# Mutations in an antibody Fv designed against a Pythium insidiosum ABC transporter domain-containing protein

Target, from the ABC transporter domain-containing protein of Pythium insidiosum: MLFSGTLRFNMDPFNEKNDAELWDVLKKVHLYDVVQRWGCGLEYEIAEKGENLSVGQRQLLCIARALIRESKLWRQ

Starting Fv, numbered sequentially along each chain: VH: EVKLLESGPGLVQPSQTLSLTCTVSGFSLTDFAVSWVRQPPGKGLEWIAAIYGKGGKDYNSALKSRLSINRDTSKSQVFLKMNSLQTEDTAIYFCTRHGVIGAFDYWGPGTMVTVSS VL: DIQMTQSPPSLSASLGDKVTITCQASQDILKNLAWYQQKPGKAPRQLIRYAYKLDLGTPSRFSGSGSGRDFSFSISNVASEDIASYYCLQAEPPYTFGAGTKLEIK

The two are predicted to dock like this:
Amino acid sequence: MLFSGTLRFNMDPFNEKNDAELWDVLKKVHLYDVVQRWGCGLEYEIAEKGENLSVGQRQLLCIARALIRESKLWRQ
Amino acid sequence: EVKLLESGPGLVQPSQTLSLTCTVSGFSLTDFAVSWVRQPPGKGLEWIAAIYGKGGKDYNSALKSRLSINRDTSKSQVFLKMNSLQTEDTAIYFCTRHGVIGAFDYWGPGTMVTVSS
Amino acid sequence: DIQMTQSPPSLSASLGDKVTITCQASQDILKNLAWYQQKPGKAPRQLIRYAYKLDLGTPSRFSGSGSGRDFSFSISNVASEDIASYYCLQAEPPYTFGAGTKLEIK
């Protein structure tokens, strides 16, 4: 589920990754090219429930969030 | 404070190349995209080109063959070149910053370019 | 490329009127549409982003609505300072403006 806020917040709500890591995750989920054209990149505003994104984009963002959380578990 | 300022030659002759500079402050070109938009006298707005924070570029399809957009991020400058100028290229040229929802939130005052022999 | 059809090309209104301007996109653009005001001799000013969200400093008598292909912009209680040209912008590259609507007070 996506929330009103920045793309950065929706991907990494606990602010645990740096910008390079976030862009790498966007590459892995095939959103890099789209996001870099949004004009303000990671600061792009996500509408409530992701209404300003396509269904496929919303799904790929949820996968990106999950990948970020999985990498946290491995650093322990 | 976010600011954008265009500079250019004012008067140019047909067939020559237009070179415009947009100098920005209050934000980094690596964080925000900048576009050029033009407006012929008495007419509407026409988007021309964009350069994005990661260096990607997009051009107006009808003008693409004559356009080049570039930047120098260390000098906070965005450059537009337009080849093979014609009188219908006479317009005010604006540079503008892309906002958080992809629309243009800050604009320069524009610079007038007249293409005339 | 996405074409934007803006109507009407001009409007004449009395002070206090409500006026409505429309834009139609040639394909679905979700809510990726902005509205701009341009006074003579000035740069455009963004009034509304994401079809309905008023930017900071936009008076509440301005409103926007719509999604998909059909969008509306309204000014309630038109004032003399609203004399301007108004443009919609579809905010996906390659970006496209509507042709504009010139508002005059009669």
């Amino acid at each position: 589920m996506l929330f009103s806020g920045t793309l950065r917040f929706n991907m990494d709500p606990f602010n645990e990754k740096n910008d390079a890591e976030l862009w790498d995750v966007l590459k892995k989920v095939h959103l890099y090219d789209v996001v870099q054209r949004w004009g303000c990149g990671l600061e792009y505003e996500i509408a409530e429930k992701g209404e300003n994104l396509s269904v496929g984009q919303r799904q790929l963002l949820c996968i990106a969030r999950a990948l970020i959380r999985e990498s946290k578990l491995w650093r322990q | 404070e976010v600011k954008l300022l265009e500079s250019g030659p004012g008067l140019v002759q047909p067939s020559q190349t237009l070179s415009l500079t947009c100098t920005v402050s209050g934000f980094s070109l690596t964080d925000f995209a900048v576009s050029w938009v033009r407006q012929p006298p008495g007419k509407g707005l026409e988007w021309i080109a964009a350069i994005y924070g990661k260096g990607g570029k997009d051009y107006n399809s009808a003008l693409k063959s004559r356009l080049s957009i570039n930047r120098d991020t260390s000098k906070s400058q965005v450059f537009l070149k337009m080849n093979s100028l014609q009188t219908e290229d006479t317009a005010i040229y604006f540079c503008t910053r892309h906002g958080v929802i992809g629309a243009f939130d800050y604009w320069g005052p524009g610079t007038m370019v007249t293409v005339s022999s | 490329d996405i074409q934007m059809t803006q109507s009407p090309p001009s409007l004449s209104a009395s002070l206090g009127d409500k006026v409505t301007i429309t834009c139609q996109a040639s394909q679905d653009i979700l809510k990726n549409l902005a509205w701009y005001q341009q006074k003579p001799g000035k740069a455009p000013r963004q009034l509304i982003r994401y079809a309905y969200k008023l930017d900071l400093g936009t008076p509440s008598r301005f409103s926007g609505s719509g999604s998909g292909r059909d969008f509306s912009f309204s000014i309630s209680n038109v004032a003399s300072e609203d004399i301007a040209s108004y443009y919609c912008l579809q905010a996906e590259p390659p970006y496209t403006f509507g042709a504009g609507t010139k508002l005059e007070i009669k």

None of these binders was made or assayed, and all structures and binding effects are computed predictions.

## Step 1: heavy-chain D58G / light-chain K53R

Heavy-chain D58 forms a salt bridge with target R37, and light-chain K53 forms one with target E45. Mutating both has a strongly negative predicted effect, so the starting Fv remains the working design. The variant cannot be placed reliably on the target. Arginine preserves the positive charge, which makes loss of the aspartate the likelier cause, although the mutations are not separated.

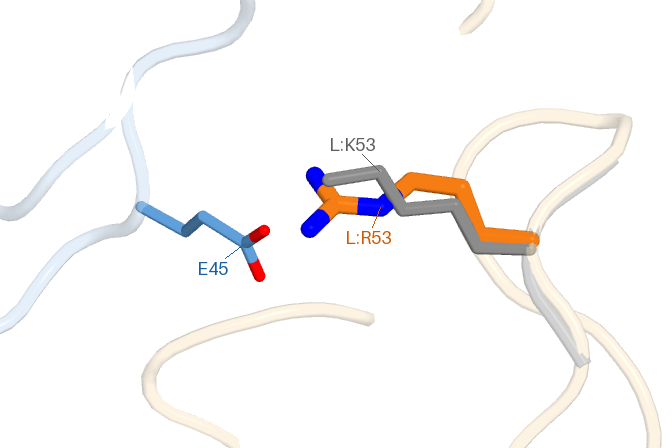
Light-chain K53R near target E45, with the variant laid onto the earlier design's pose (old side chain gray, new one orange, target blue). The close-ups each come from a single predicted structure, whose polar contacts are dashed; the text follows the consensus of the predictions, so the two can differ.

## Step 2: heavy-chain G53I

Heavy-chain G53, in CDR-H2, has no stable contact with the target. With isoleucine here the variant ranks higher and becomes the working design. I53 rests against the target's helical residues W23 and Q36. Heavy-chain K54 now reaches target Y32, and the backbones of heavy-chain K54 and G56 hydrogen-bond to target Q36. The branched hydrophobic side chain probably fills an empty space and settles the loop against the target.

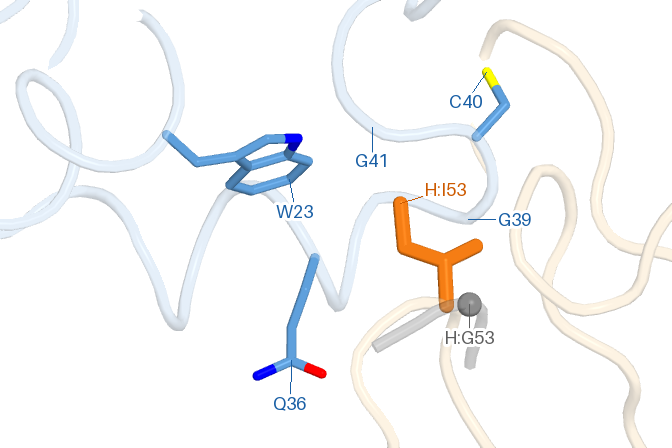
Heavy-chain G53I with target W23, Q36 and G39 to G41.

## Step 3: heavy-chain I53G/I101R

Heavy-chain I53 touches target W23 and Q36, while heavy-chain I101, in CDR-H3, lies against target E45. The double mutant ranks lower and is dropped. The CDR-H2 contacts gained in step 2 disappear, which may be enough to explain the decline. R101 only grazes target E45 despite its complementary charge, and new hydrogen bonds from light-chain Y50 to E45 do not compensate.

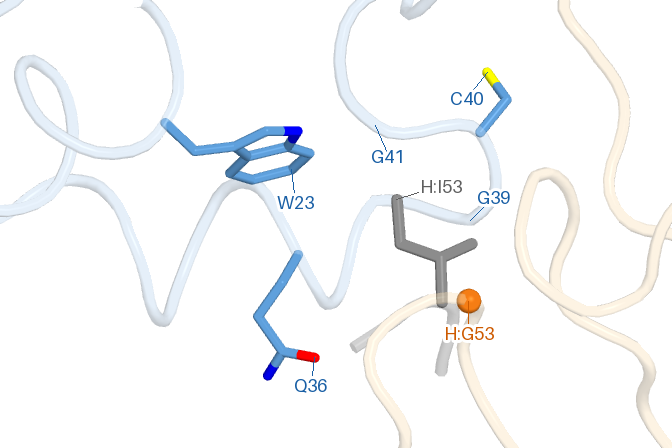
Heavy-chain I53G with target W23, Q36 and G39 to G41.

## Step 4: heavy-chain D31P/D58V / light-chain P93I

Heavy-chain D31 brushes target G39 and C40. Heavy-chain D58 pairs with target R37, which also touches light-chain P93. The predicted effect is strongly negative, and the working design stands. No dependable binding geometry emerges. As in step 1, the charge partner of R37 is removed, but adding and removing prolines could also distort the loops.

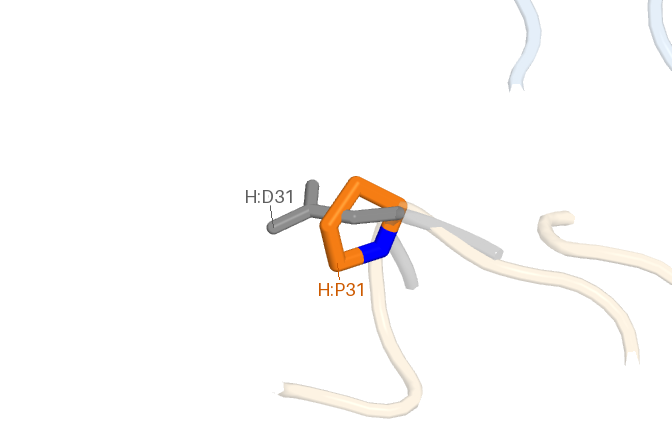
Heavy-chain D31P, with no target residue close enough to be drawn.

## Step 5: heavy-chain Y52W / light-chain N32I

Heavy-chain Y52 lies along target Q36 and R37, and light-chain N32 sits at the fringe of target Y44 and N52. The ranking is essentially unchanged, and neither mutation is kept. Heavy-chain W52 extends to target G39, while light-chain I32 stays peripheral. Hydrogen bonds are lost from the heavy-chain K54 and G56 backbones to target Q36, and from light-chain Y95 to target R37, perhaps cancelling the benefit of a larger ring.

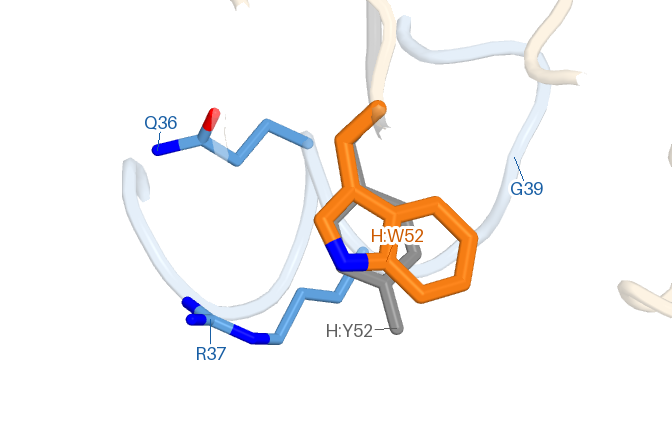
Heavy-chain Y52W with target Q36, R37 and G39.

## Step 6: heavy-chain I53F / light-chain L30M

These mutations replace heavy-chain I53, against target W23 and Q36, and light-chain L30, against target L53. The variant ranks far lower and is discarded. Its position on the target is uncertain. A rigid phenyl ring may not fit where isoleucine does, though a contribution from the methionine cannot be excluded.

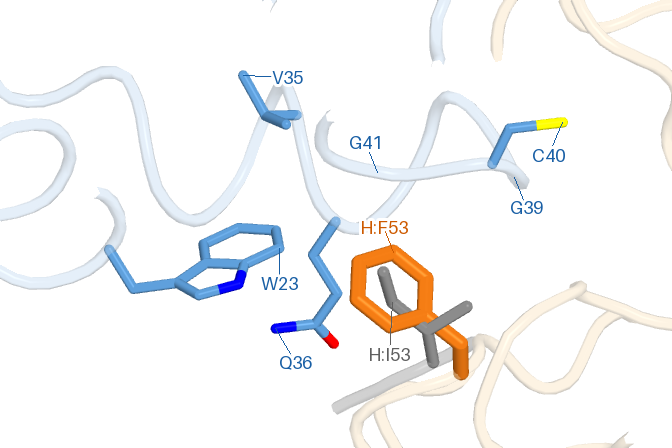
Heavy-chain I53F with target residues including W23, V35 and Q36.

## Step 7: light-chain K53N

Light-chain K53, in CDR-L2, forms a salt bridge with target E45. Asparagine has a negative predicted effect, so lysine stays. The shorter, neutral side chain makes no lasting target contact. The salt bridge from light-chain R49 to E45 also goes, as does the contact of light-chain Y50 with target E51. This suggests that positive charge near E45 helps hold the light chain in place.

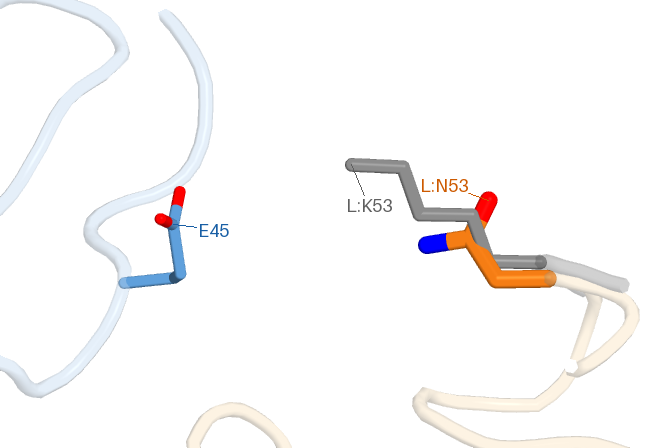
Light-chain K53N with target E45.

## Step 8: heavy-chain F32Y/V100Y

Heavy-chain F32 and V100 both touch target C40. V100 also meets target E45, including through a hydrogen bond between their backbones. The predicted effect is neutral, leaving the working design as it is. Heavy-chain Y32 keeps the C40 contact, while Y100 retains only the backbone bond. That bond needs no particular side chain, which may explain the tolerance.

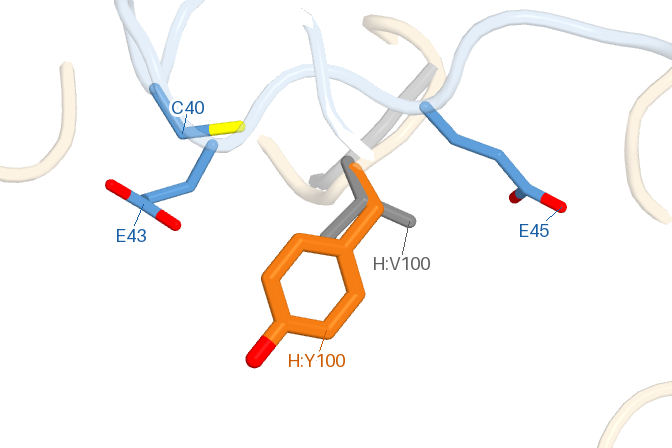
Heavy-chain V100Y with target C40, E43 and E45.

## Step 9: heavy-chain I53L/G99Q / light-chain R49Q

Heavy-chain I53 contacts target W23 and Q36, heavy-chain G99 skims target W38 and C40, and light-chain framework residue R49 pairs with target E45. Together the mutations rank far lower, and none is retained. The complex is too uncertain for contacts to be assigned. Altered branching at position 53, crowding at position 99 and the lost charge at position 49 are all plausible causes.

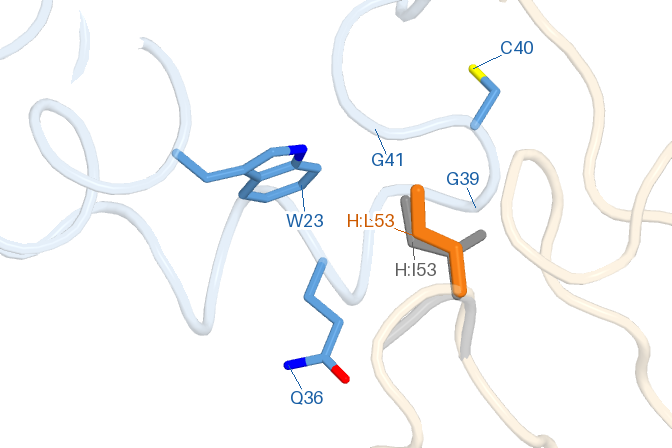
Heavy-chain I53L with target W23, Q36 and G39 to G41.

## Step 10: heavy-chain G55R / light-chain Y52E

Heavy-chain G55 is in marginal contact with target Q36, and light-chain Y52 has no consistent partner. The variant ranks about level with the working design and is not adopted. Neither new side chain engages the target further, so both probably face solvent. Nearby, light-chain L30 gains target N52 and light-chain Y50 loses target E51.

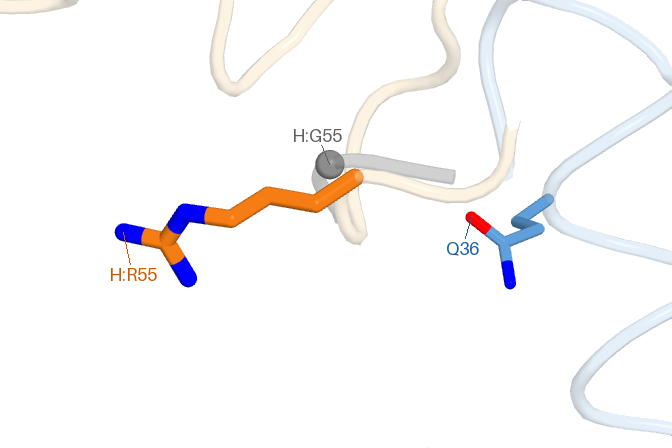
Heavy-chain G55R with target Q36.

## Step 11: heavy-chain D31L/H98W/I101L

In the heavy chain, D31 is at the edge of target G39 and C40, H98 rests on target G39, and I101 on target E45. The predicted effect is negative, and the mutations are set aside. Heavy-chain W98 adds a hydrogen bond to the target W38 backbone, while L31 and L101 touch the target only lightly. Heavy-chain V100 loses both target C40 and its backbone bond to E45, although light-chain Y50 gains bonds to E45. The bulky tryptophan may displace CDR-H3, but it is not tested alone.

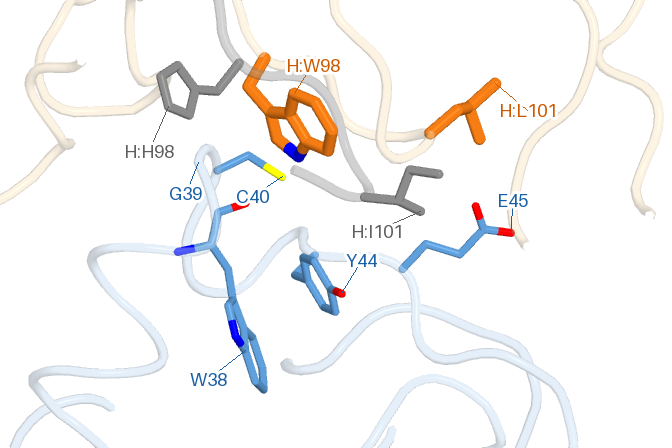
Heavy-chain H98W/I101L with target W38, G39, C40, Y44 and E45.

## Step 12: heavy-chain I53A

Alanine replaces heavy-chain I53, which lies against target W23 and Q36. This single mutation ranks far lower, and isoleucine is retained. A53 reaches neither residue and only grazes target G39. Heavy-chain K54 loses target Y32, and the K54 and G56 backbone bonds to target Q36 vanish. A methyl group appears too small to support the loop, although the contacts do not explain why the drop exceeds that of the glycine-containing variant in step 3.

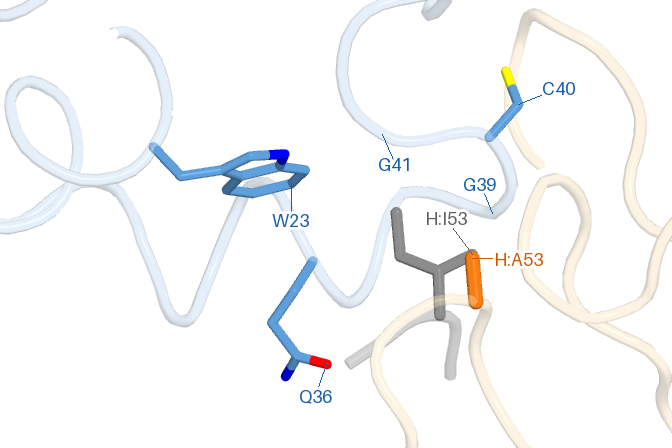
Heavy-chain I53A with target W23, Q36 and G39 to G41.

## Step 13: heavy-chain F32W / light-chain Y95V

Heavy-chain F32 covers target C40, and light-chain Y95 hydrogen-bonds to the target R37 backbone. The predicted effect is positive, and both mutations enter the working design. Heavy-chain W32 stays on C40. Light-chain V95 has no stable target contact, but the light-chain P93 backbone now bonds to R37. Light-chain Y50 shifts from target E51 and the N52 backbone toward E45, and light-chain K53 loses its salt bridge. Broader coverage of C40 or extra room near R37 could account for the gain, and neither mutation can be credited alone.

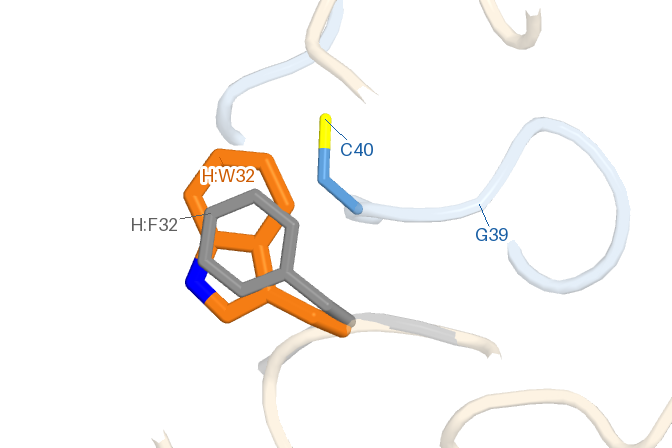
Heavy-chain F32W with target G39 and C40.

## Step 14: heavy-chain I53Y/G99K/I101L

The heavy-chain residues replaced are I53, against target W23 and Q36, G99, just reaching target W38 and C40, and I101, against target E45. The result ranks far lower and is not pursued. No reliable complex is obtained. This echoes the aromatic residue at position 53 in step 6 and the long side chain at position 99 in step 9, so crowding at either site is plausible.

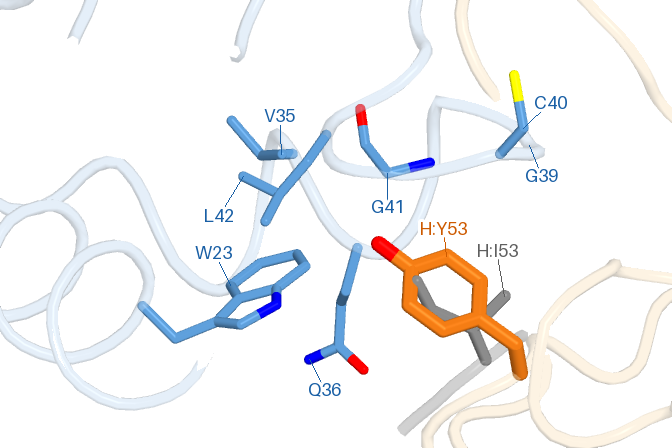
Heavy-chain I53Y with target residues including W23, V35, Q36 and L42.

## Step 15: heavy-chain A33V

Heavy-chain A33, in CDR-H1, sits against target G39, and their backbones are hydrogen-bonded. Valine ranks lower, so alanine remains. V33 keeps both interactions, and new hydrogen bonds join the heavy-chain I53 and I101 backbones to target Q36 and Y44, respectively. However, light-chain R49 and Y50 lose their hold on target E45. Extra bulk at this close approach probably shifts the target away from those residues.

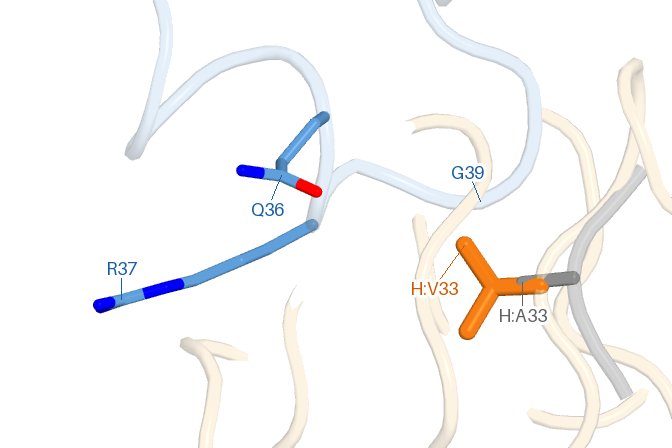
Heavy-chain A33V with target Q36, R37 and G39.

## Step 16: heavy-chain G56I

Heavy-chain G56 meets the target through a backbone hydrogen bond to Q36. Isoleucine makes no appreciable difference to the ranking and is not carried forward. I56 keeps the bond and adds contacts with target D33, Q36 and R37, and heavy-chain D58 nestles against R37. Light-chain P93 loses its bond to R37 and its contact with target W38, which may offset these gains.

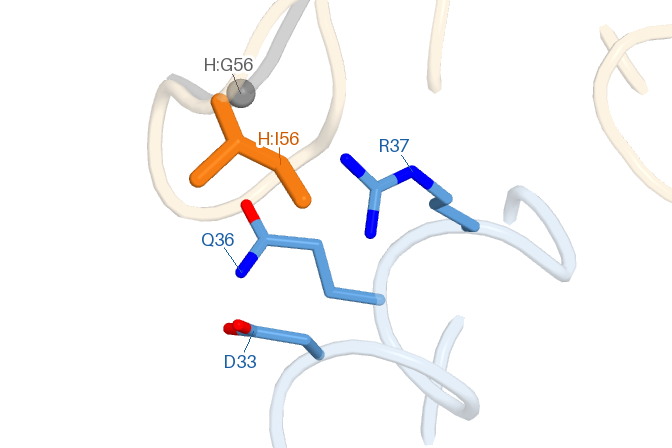
Heavy-chain G56I with target D33, Q36 and R37.

## Step 17: heavy-chain G56L/I101L / light-chain D55E

Heavy-chain G56 bonds to target Q36 through its backbone, heavy-chain I101 touches target E45, and light-chain D55 makes no regular target contact. This combination ranks higher and becomes the working design. Heavy-chain L56 keeps the bond and lies across target D33, Q36 and R37, while the heavy-chain G55 backbone gains a bond to Q36. Heavy-chain L101 stays on E45, and light-chain E55 remains unengaged.

Heavy-chain I53 loses target Q36. At target E45, light-chain R49 and Y50 give up their bonds, but the light-chain K53 salt bridge is present again. Added helix coverage by L56 is a plausible source of the gain. However, isoleucine makes similar contacts without benefit in step 16, so leucine's shape or the accompanying mutations may matter.

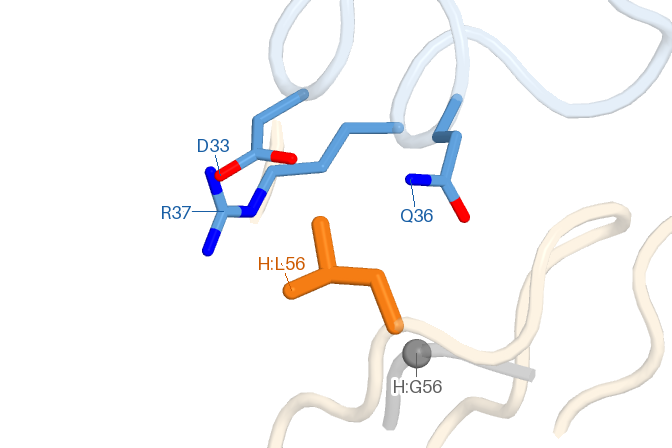
Heavy-chain G56L with target D33, Q36 and R37.

## Step 18: heavy-chain K54G/V100G

The heavy-chain K54 side chain lies over target W23, Y32 and Q36, and heavy-chain V100 contacts target C40 and E45. Replacing both with glycine has a strongly negative predicted effect, and the working design is kept. Their backbone hydrogen bonds survive, but the side-chain contacts go. Heavy-chain L56 also loses target R37, and light-chain R49 replaces K53 as the charge partner of E45. Lost surface and looser loops are likely causes. Since V100 gives up its side-chain contacts without penalty in step 8, K54 may be the greater loss.

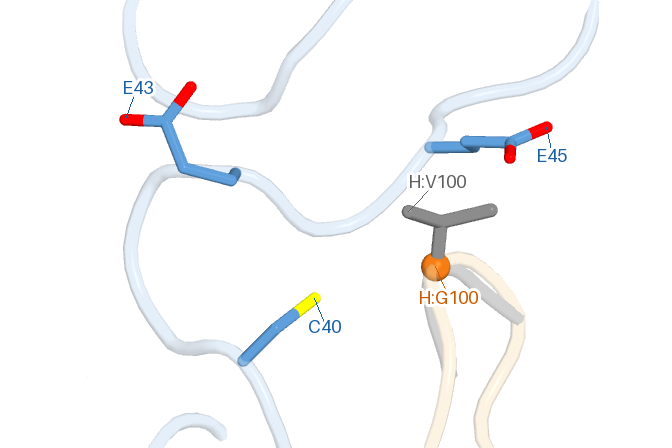
Heavy-chain V100G with target C40, E43 and E45.

## Final design

The best design is that of step 17, carrying heavy-chain F32W/G53I/G56L/I101L and light-chain D55E/Y95V. It ranks far higher than the starting Fv, and its interface is predicted with confidence.

Final sequence: VH: EVKLLESGPGLVQPSQTLSLTCTVSGFSLTDWAVSWVRQPPGKGLEWIAAIYIKGLKDYNSALKSRLSINRDTSKSQVFLKMNSLQTEDTAIYFCTRHGVLGAFDYWGPGTMVTVSS VL: DIQMTQSPPSLSASLGDKVTITCQASQDILKNLAWYQQKPGKAPRQLIRYAYKLELGTPSRFSGSGSGRDFSFSISNVASEDIASYYCLQAEPPVTFGAGTKLEIK

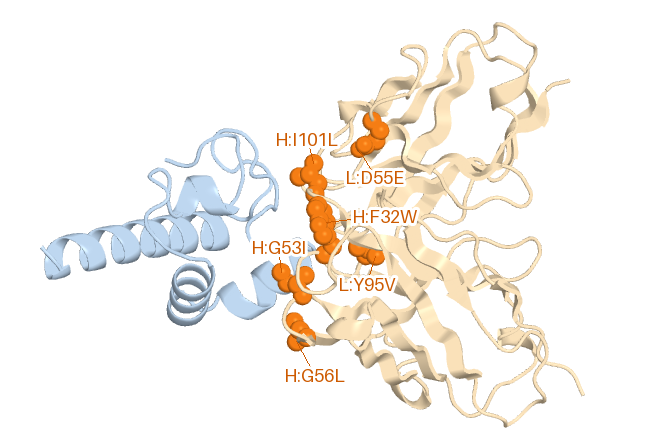
The final complex, with the target in pale blue, the binder in pale orange and side chains that differ from the start as orange spheres.

## What the predictions favor

On the target's helical surface at W23, Y32, D33, Q36 and R37, the predictions favor a closely fitted CDR-H2. Isoleucine at heavy-chain 53 is the best-supported choice: glycine and alanine fall short, and leucine, phenylalanine and tyrosine appear only in combinations that rank far lower. Around it, the favored heavy chain has an aromatic residue at 52, a long lysine at 54, leucine at 56, and backbone hydrogen bonds to target Q36.

At the target's G39 and C40 loop, the preference is for an aromatic residue at heavy-chain 32 and a small alanine at 33. Heavy-chain V100 and L101 continue the contact to target E45, with V100 supplying a backbone bond. Light-chain L30, N32 and Y50 cover the edge at target N52 and L53, and light-chain P93 flanks target R37.

The predictions also favor an acidic heavy-chain 58 opposite target R37 and a basic light-chain 53 opposite target E45. They disfavor neutralizing light-chain K53, enlarging heavy-chain A33, and reducing heavy-chain K54 and V100 together to glycine. Removing heavy-chain D58 or adding bulk at heavy-chain 98 or 99 also looks unfavorable, although that evidence comes only from combined mutations.